# Nanobody design against a spider MADF domain-containing protein

The target, a MADF domain-containing protein from Araneoidea: MINSETLIALVHSNPELWDVGNMNYPNKSRRLKAWVCIAEKLGVTVEAAKSRWTNLRDLFRRELKKTLRMVKETGDPNAHEPRWRHFKSMLYLKDQMAKYETANCLQYDESLYPQTILGEP

The starting nanobody, numbered sequentially along the chain: QVQLQESGGGLVQPGGSLRLSCAASGSISSFNIIGWYRQTPGNQRELVATIIFGAFPHYADSLKGRFTISRENAENTVYLQMNSLKPEDTAIYYCKYLELGYGGPSKSYWGQGTQVTVSS

Folding the sequences together gives this model.
């Protein structure tokens, strides 16, 4: 059982894992060391921590895209409030996600979001 | 307890440009939507542009490509760059700060407005 808020905070503290502008972002050795440290603090395997993070990041992206779409379609910024419990704590990703919306796919893809998030406390 | 300080309005010739600013102070949350609305006499305020969570701009369709909303890094100041101004852009421009509730009610605050007049 992984505490998602703890994982979110730990990843935030290791910018090489999420900030594409960090000089160590492409450094596989530094990223592995960060994941080992995170996994030890959580009491889980590196694979479990990385898998959970991938799920959380994809759910954040999905909720963000839904919010932006609803604002665009209604013209009302009040039309959709993100309700996913981890959305606010993951907002530190917003600038990286804004860059992705320009350079990558902005389309919603539900096939990328496994169900493991639903087992969270 | 958010205060909004607007500036940058004024008189400009058709085809000209203005840059409006909205400085938000007080208990500022990153979970916000800050935007510009405009109003002519006898009409409802209409959306011009918003910046969602400080990172994601959205614009009214009628203003395609002439207006740009942006945020000053490090500070809670939002700008509206208005180019190629037309007489129909004449209005009072209001800044709005909306803080979305996380399971609770949202909170909104309006600025006092700044007049933009586009005439020959």
């Amino acid at each position: 059982m992984i505490n998602s808020e703890t994982l979110i905070a730990l990843v935030h503290s290791n910018p090489e894992l999420w900030d594409v502008g960090n000089m160590n972002y492409p450094n596989k050795s530094r990223r592995l060391k960060a994941w080992v440290c995170i996994a030890e603090k959580l009491g889980v395997t590196v694979e479990a921590a990385k898998s959970r993070w991938t799920n959380l990041r994809d759910l954040f992206r999905r909720e963000l895209k839904k919010t932006l779409r609803m604002v665009k379609e209604t013209g009302d910024p009040n039309a959709h409030e993100p309700r996913w419990r981890h959305f606010k704590s993951m907002l530190y990703l917003k600038d990286q996600m804004a860059k992705y919306e320009t350079a990558n796919c902005l389309q919603y893809d539900e096939s990328l979001y496994p169900q493991t998030i639903l087992g969270e406390p | 307890q958010v205060q909004l300080q607007e500036s940058g309005g004024g008189l400009v010739q058709p085809g000209g440009s203005l840059r409006l600013s909205c400085a938000a102070s007080g208990s500022i949350s990153s979970f916000n939507i800050i935007g510009w609305y405009r109003q002519t006499p006898g009409n409802q305020r209409e959306l011009v542009a918003t910046i969602i969570f400080g990172a994601f701009p959205h614009y009214a369709d009628s203003l395609k490509g002439r207006f740009t909303i942006s945020r000053e890094n490090a500070e809670n100041t939002v700008y509206l760059q208005m180019n190629s101004l037309k007489p129909e852009d004449t209005a009072i421009y209001y800044c709005k700060y909306l803080e979305l509730g996380y399971g609770g009610p949202s909170k909104s605050y309006w600025g006092q407005g700044t007049q933009v007049t586009v005439s020959s």

All structures and binding effects here are computed rather than measured, so they may be mistaken.

## The CDR2 aromatics and neighbouring loops

Trial 1 pairs F53L with G103A. The binder's Phe53 rests against target Leu64, Thr67, Phe87 and Leu91, while its Gly103 backbone hydrogen-bonds to target Glu81. The prediction is a worse binder than the starting design, our reference. No reliable pose emerges, and either replacement could be responsible.

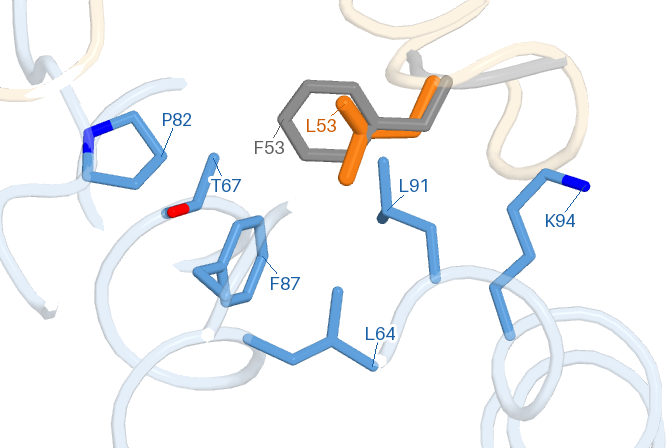
F53L near target Leu64, Thr67, Phe87 and Leu91, with the old side chain gray, the new one orange and target residues blue. In every panel, a dashed line is a polar contact in that particular model; the description keeps to bonds found in a majority of the models.

Trial 2 makes F56W and L98D. Phe56 lies among target Leu64, Leu68, Lys94, Met97 and Ala98, and Leu98 touches target Pro77 and Asn78. Modelled binding is looser than the reference's, and the pose is uncertain. Tryptophan may crowd its site, or aspartate's charge may suit a leucine's surroundings poorly.

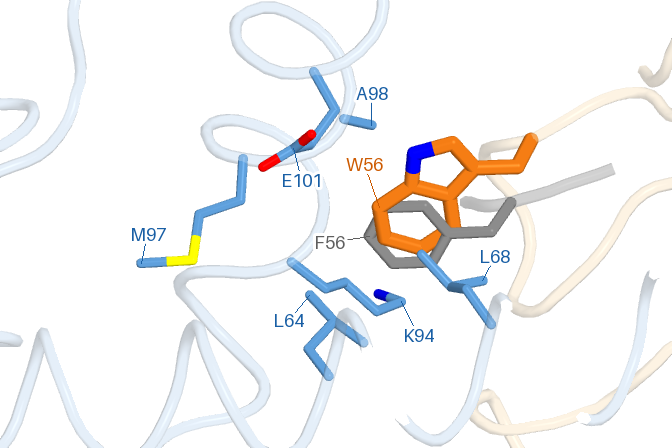
F56W beside target Leu64, Leu68, Lys94, Met97 and Ala98.

Trial 3 combines S30N and G101R, where Ser30 only grazes target Lys94 and Gly101 grazes target Glu81. The pair seems binding-neutral in the prediction, so the reference stays. Asn30 brushes target Leu91, and Arg101 forms no salt bridge with Glu81 despite its opposite charge. The backbones of binder Tyr102 and Gly103 lose their hydrogen bonds to Glu81, without evident cost.

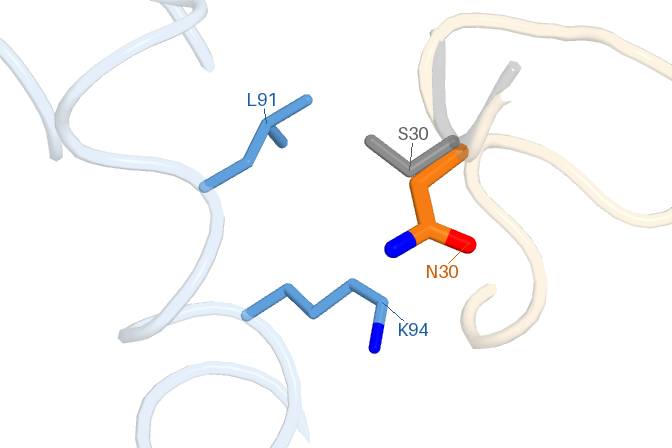
S30N near target Leu91 and Lys94.

Trial 4 introduces I52L and F56V. Ile52 contacts target Leu68 and Val71, adjoining Phe56's largely hydrophobic site. Together the replacements lower predicted affinity and leave no dependable pose. Valine probably cannot fill the ring's space, although leucine's different branching could also matter.

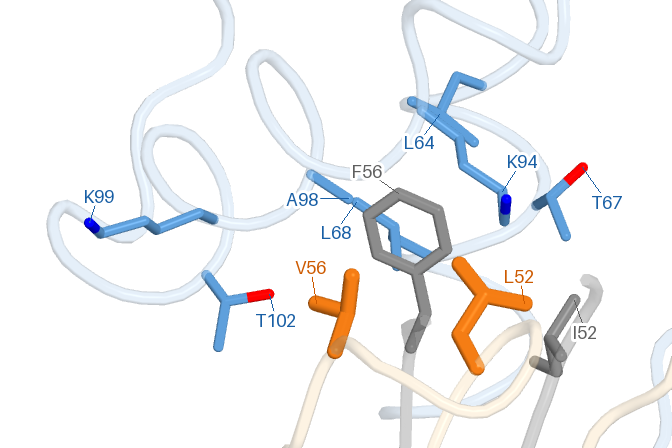
F56V and I52L near target Leu64, Thr67, Leu68, Lys94 and Ala98.

## Around target Lys94 and Glu81

Trial 5 makes S30D alone, replacing the serine that skims target Lys94. It is expected to improve binding and becomes the reference. Asp30 lies against Lys94 and forms a salt bridge, so complementary charge is the likely reason. Elsewhere, binder Ser106 gains a hydrogen bond to target Glu81 as Gly103 loses its own.

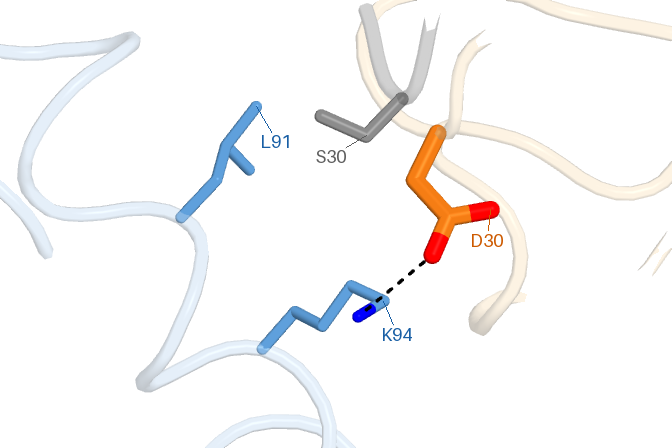
S30D alongside target Leu91 and Lys94.

Trial 6 tries L100Q, where Leu100 leans on target Glu81. The variant is predicted to bind more loosely than the reference, and cannot be placed with confidence. Glutamine's flexible, polar side chain may be a poor substitute for leucine's nonpolar surface.

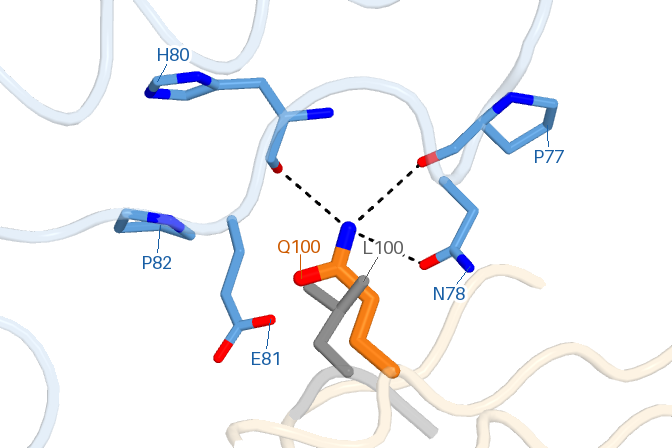
L100Q near target Pro77, His80, Glu81 and Pro82.

Trial 7 couples L100H with Y102W. Besides Leu100's contact with target Glu81, this involves Tyr102, which touches target Pro82 and Lys88 and hydrogen-bonds to Glu81 through its backbone. The computed verdict is a worse binder. With no trustworthy pose, histidine's polarity and tryptophan's bulk both remain possible causes.

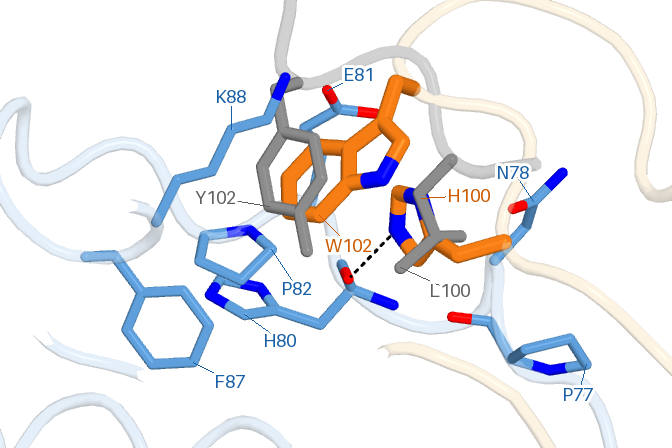
Y102W and L100H near target Glu81, Pro82, Phe87 and Lys88.

Trial 8 takes F53L by itself. In this reference, Phe53 meets target Leu64, Thr67, Pro82, Phe87 and Leu91. Predicted binding is far looser, and the pose is unresolved. Since leucine is also hydrophobic, the site probably needs the size and flat face of the ring.

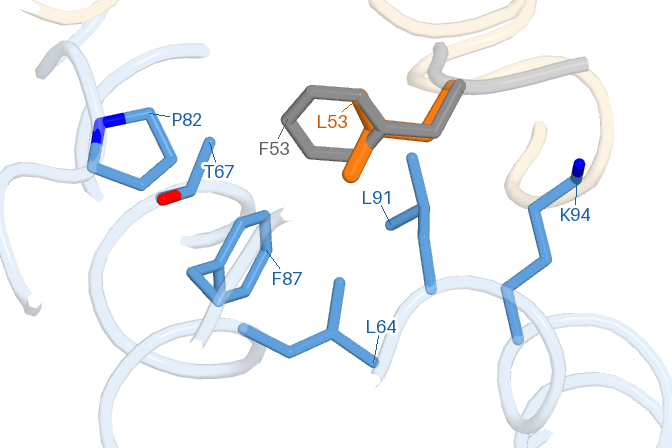
F53L among target Leu64, Thr67, Pro82, Phe87 and Leu91.

Trial 9 makes L100E, again replacing the leucine against target Glu81. In the prediction this hurts binding badly, leaving no credible pose. Glutamate fares worse than the similarly shaped glutamine, which suggests that repulsion from Glu81 adds to the loss of nonpolar contact.

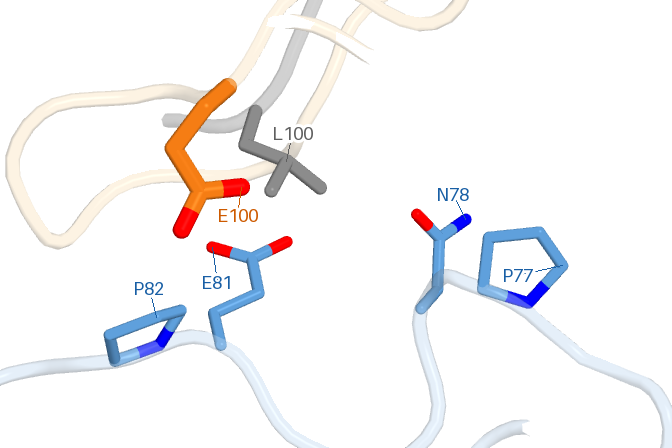
L100E laid onto the earlier design's pose, near target Pro77, Asn78, Glu81 and Pro82.

Trial 10 joins A55F and S106H. Ala55 touches target Lys94, and Ser106 hydrogen-bonds to target Glu81. Computed affinity falls sharply, and no firm pose is found. Both replacements put a ring where a small residue stood, so either might crowd the interface.

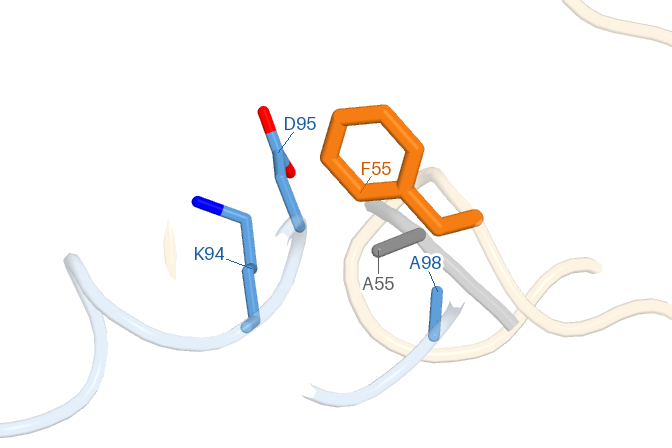
A55F beside target Lys94, Asp95 and Ala98.

Trial 11 tests L98E, at the leucine lying against target Pro77 and Asn78. It is expected to weaken binding greatly, and the pose is unreliable. As may have happened with aspartate in trial 2, a carboxylate probably gives up water here without finding a compensating partner.

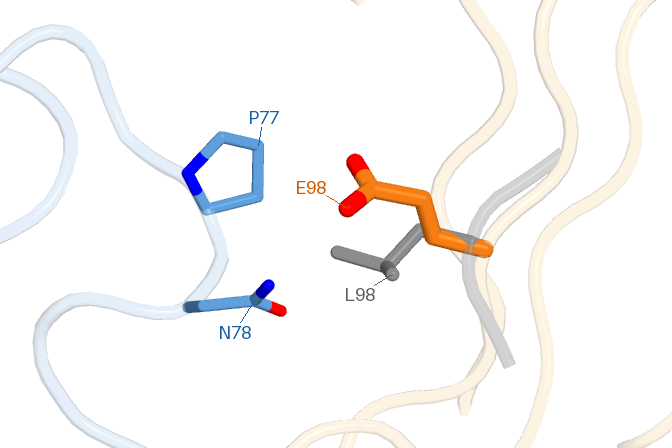
L98E laid onto the earlier design's pose, beside target Pro77 and Asn78.

Trial 12 makes A55V and S106Q, revisiting Ala55 against target Lys94 and Ser106 bonded to target Glu81. The variant is predicted to bind more tightly and becomes the reference. Val55 touches target Ala98 as well as Lys94, though binder Phe56 loses contact with that lysine. Gln106 keeps the Glu81 hydrogen bond and reaches target Asn78. Modest extra reach plausibly helps at both sites, but neither replacement can be credited alone.

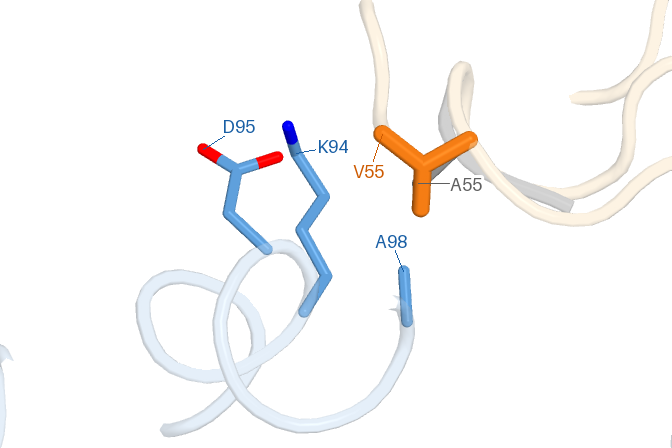
A55V beside target Lys94, Asp95 and Ala98.

## Target Lys72 and the loop from Pro77 to Pro82

Trial 13 makes H58N, where His58 contacts target Val71 and Lys72. The prediction is a worse binder, so the reference stays. The smaller Asn58 retains Lys72 but loses Val71, which may explain the decline. Meanwhile, binder Phe31 picks up target Pro82 and Phe87, and Phe53 leaves Pro82.

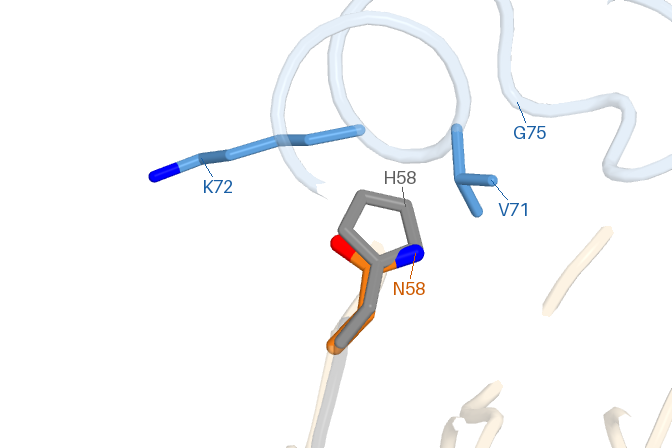
H58N near target Val71, Lys72 and Gly75.

Trial 14 tries L100Y at the leucine resting on target Glu81. Modelled binding is tighter, making this the reference. Tyr100 lies against target His80, Glu81 and Pro82 and hydrogen-bonds to the backbone of Pro77 and His80. Binder Gln106 gains a hydrogen bond to target Asn78, and Phe31 and Phe53 shift as in trial 13. Tyrosine probably suits this loop by offering a broad nonpolar face with a polar tip, which glutamine, glutamate and the shorter histidine cannot match.

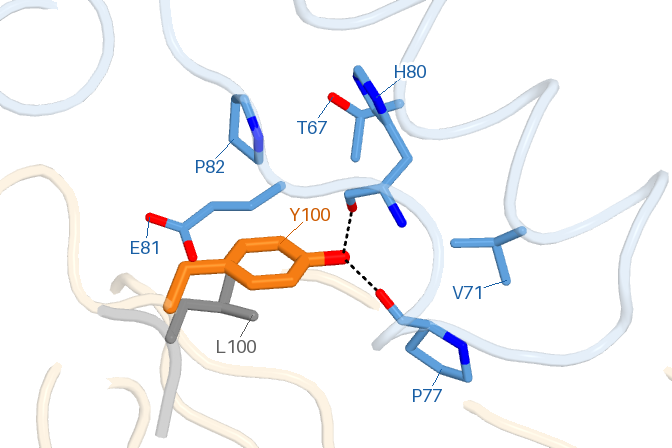
L100Y with target Pro77, His80, Glu81 and Pro82.

Trial 15 repeats H58N, now with Tyr100 present and His58 still touching target Val71 and Lys72. The prediction shows a large gain in binding, and the variant becomes the reference. Asn58 again keeps only Lys72, but binder framework residue Asp61 now forms a salt bridge with that lysine. Phe31 trades target Pro82, Phe87 and Lys88 for Lys94. Perhaps Tyr100 settles the binder so that a smaller residue 58 lets the bridge form. The contrast with trial 13 shows that a replacement's effect can depend on the rest of the binder.

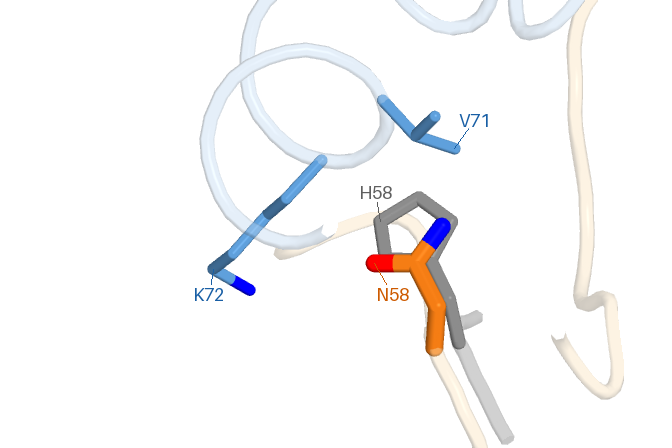
H58N beside target Val71 and Lys72.

Trial 16 makes Y100W. Tyr100 currently touches target Pro77, Glu81 and Pro82 and hydrogen-bonds to the Pro77 backbone. Predicted affinity drops steeply, so the reference stays. Trp100 keeps those interactions and adds target Thr67, Val71 and His80. However, binder Phe31 moves from target Leu91 and Lys94 to Glu81, Pro82 and Phe87, and binder Lys96 loses its hydrogen bond to target Asn78. The larger ring may gain local contact by disturbing the wider fit.

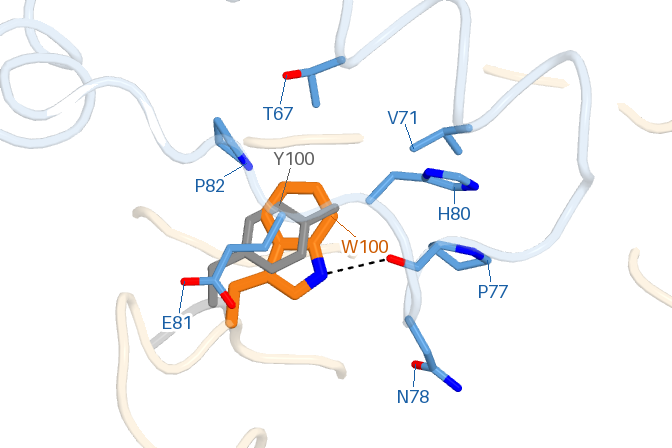
Y100W among target Thr67, Val71, Pro77, His80, Glu81 and Pro82.

## The whole interface

The best design comes from trial 15 and carries S30D, A55V, H58N, L100Y and S106Q. It has a confidently modelled interface and is predicted to bind far better than the start.

Its sequence: QVQLQESGGGLVQPGGSLRLSCAASGSISDFNIIGWYRQTPGNQRELVATIIFGVFPNYADSLKGRFTISRENAENTVYLQMNSLKPEDTAIYYCKYLEYGYGGPQKSYWGQGTQVTVSS

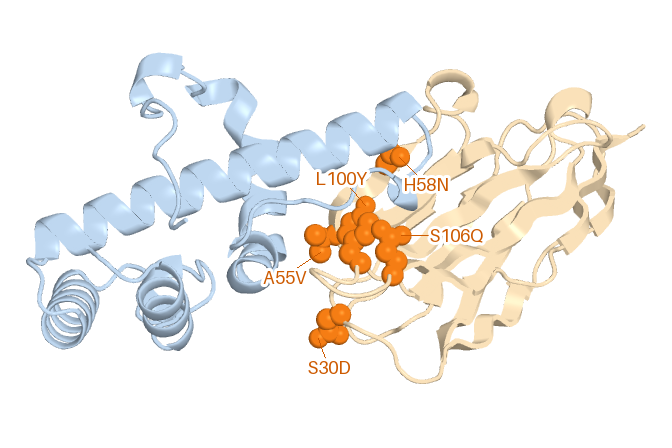
The final complex, with the target pale blue, the binder pale orange and side chains that differ from the start as orange spheres.

Against the target's helical surface around Leu64, Leu68, Phe87 and Leu91, the predictions favor a hydrophobic cluster of binder Phe31, Ile52, Phe53 and Phe56. The evidence is clearest for Phe53, since Ile52 and Phe56 change only in paired trials and Phe31 is untested. Along the target's Pro77 to Pro82 stretch, they favor nonpolar leucine at binder position 98 and tyrosine at 100, with hydrogen bonds to target Asn78 and Glu81.

At the edges, they favor Val55 and Gln106 as a pair, and Asn58 once Tyr100 is present, with Asp61 meeting target Lys72. Aspartate is favored at binder position 30, although its bridge to target Lys94 is absent from the final model. They disfavor acidic side chains at binder positions 98 and 100, leucine at 53, glutamine or tryptophan at 100, and rings at 55 and 106 together.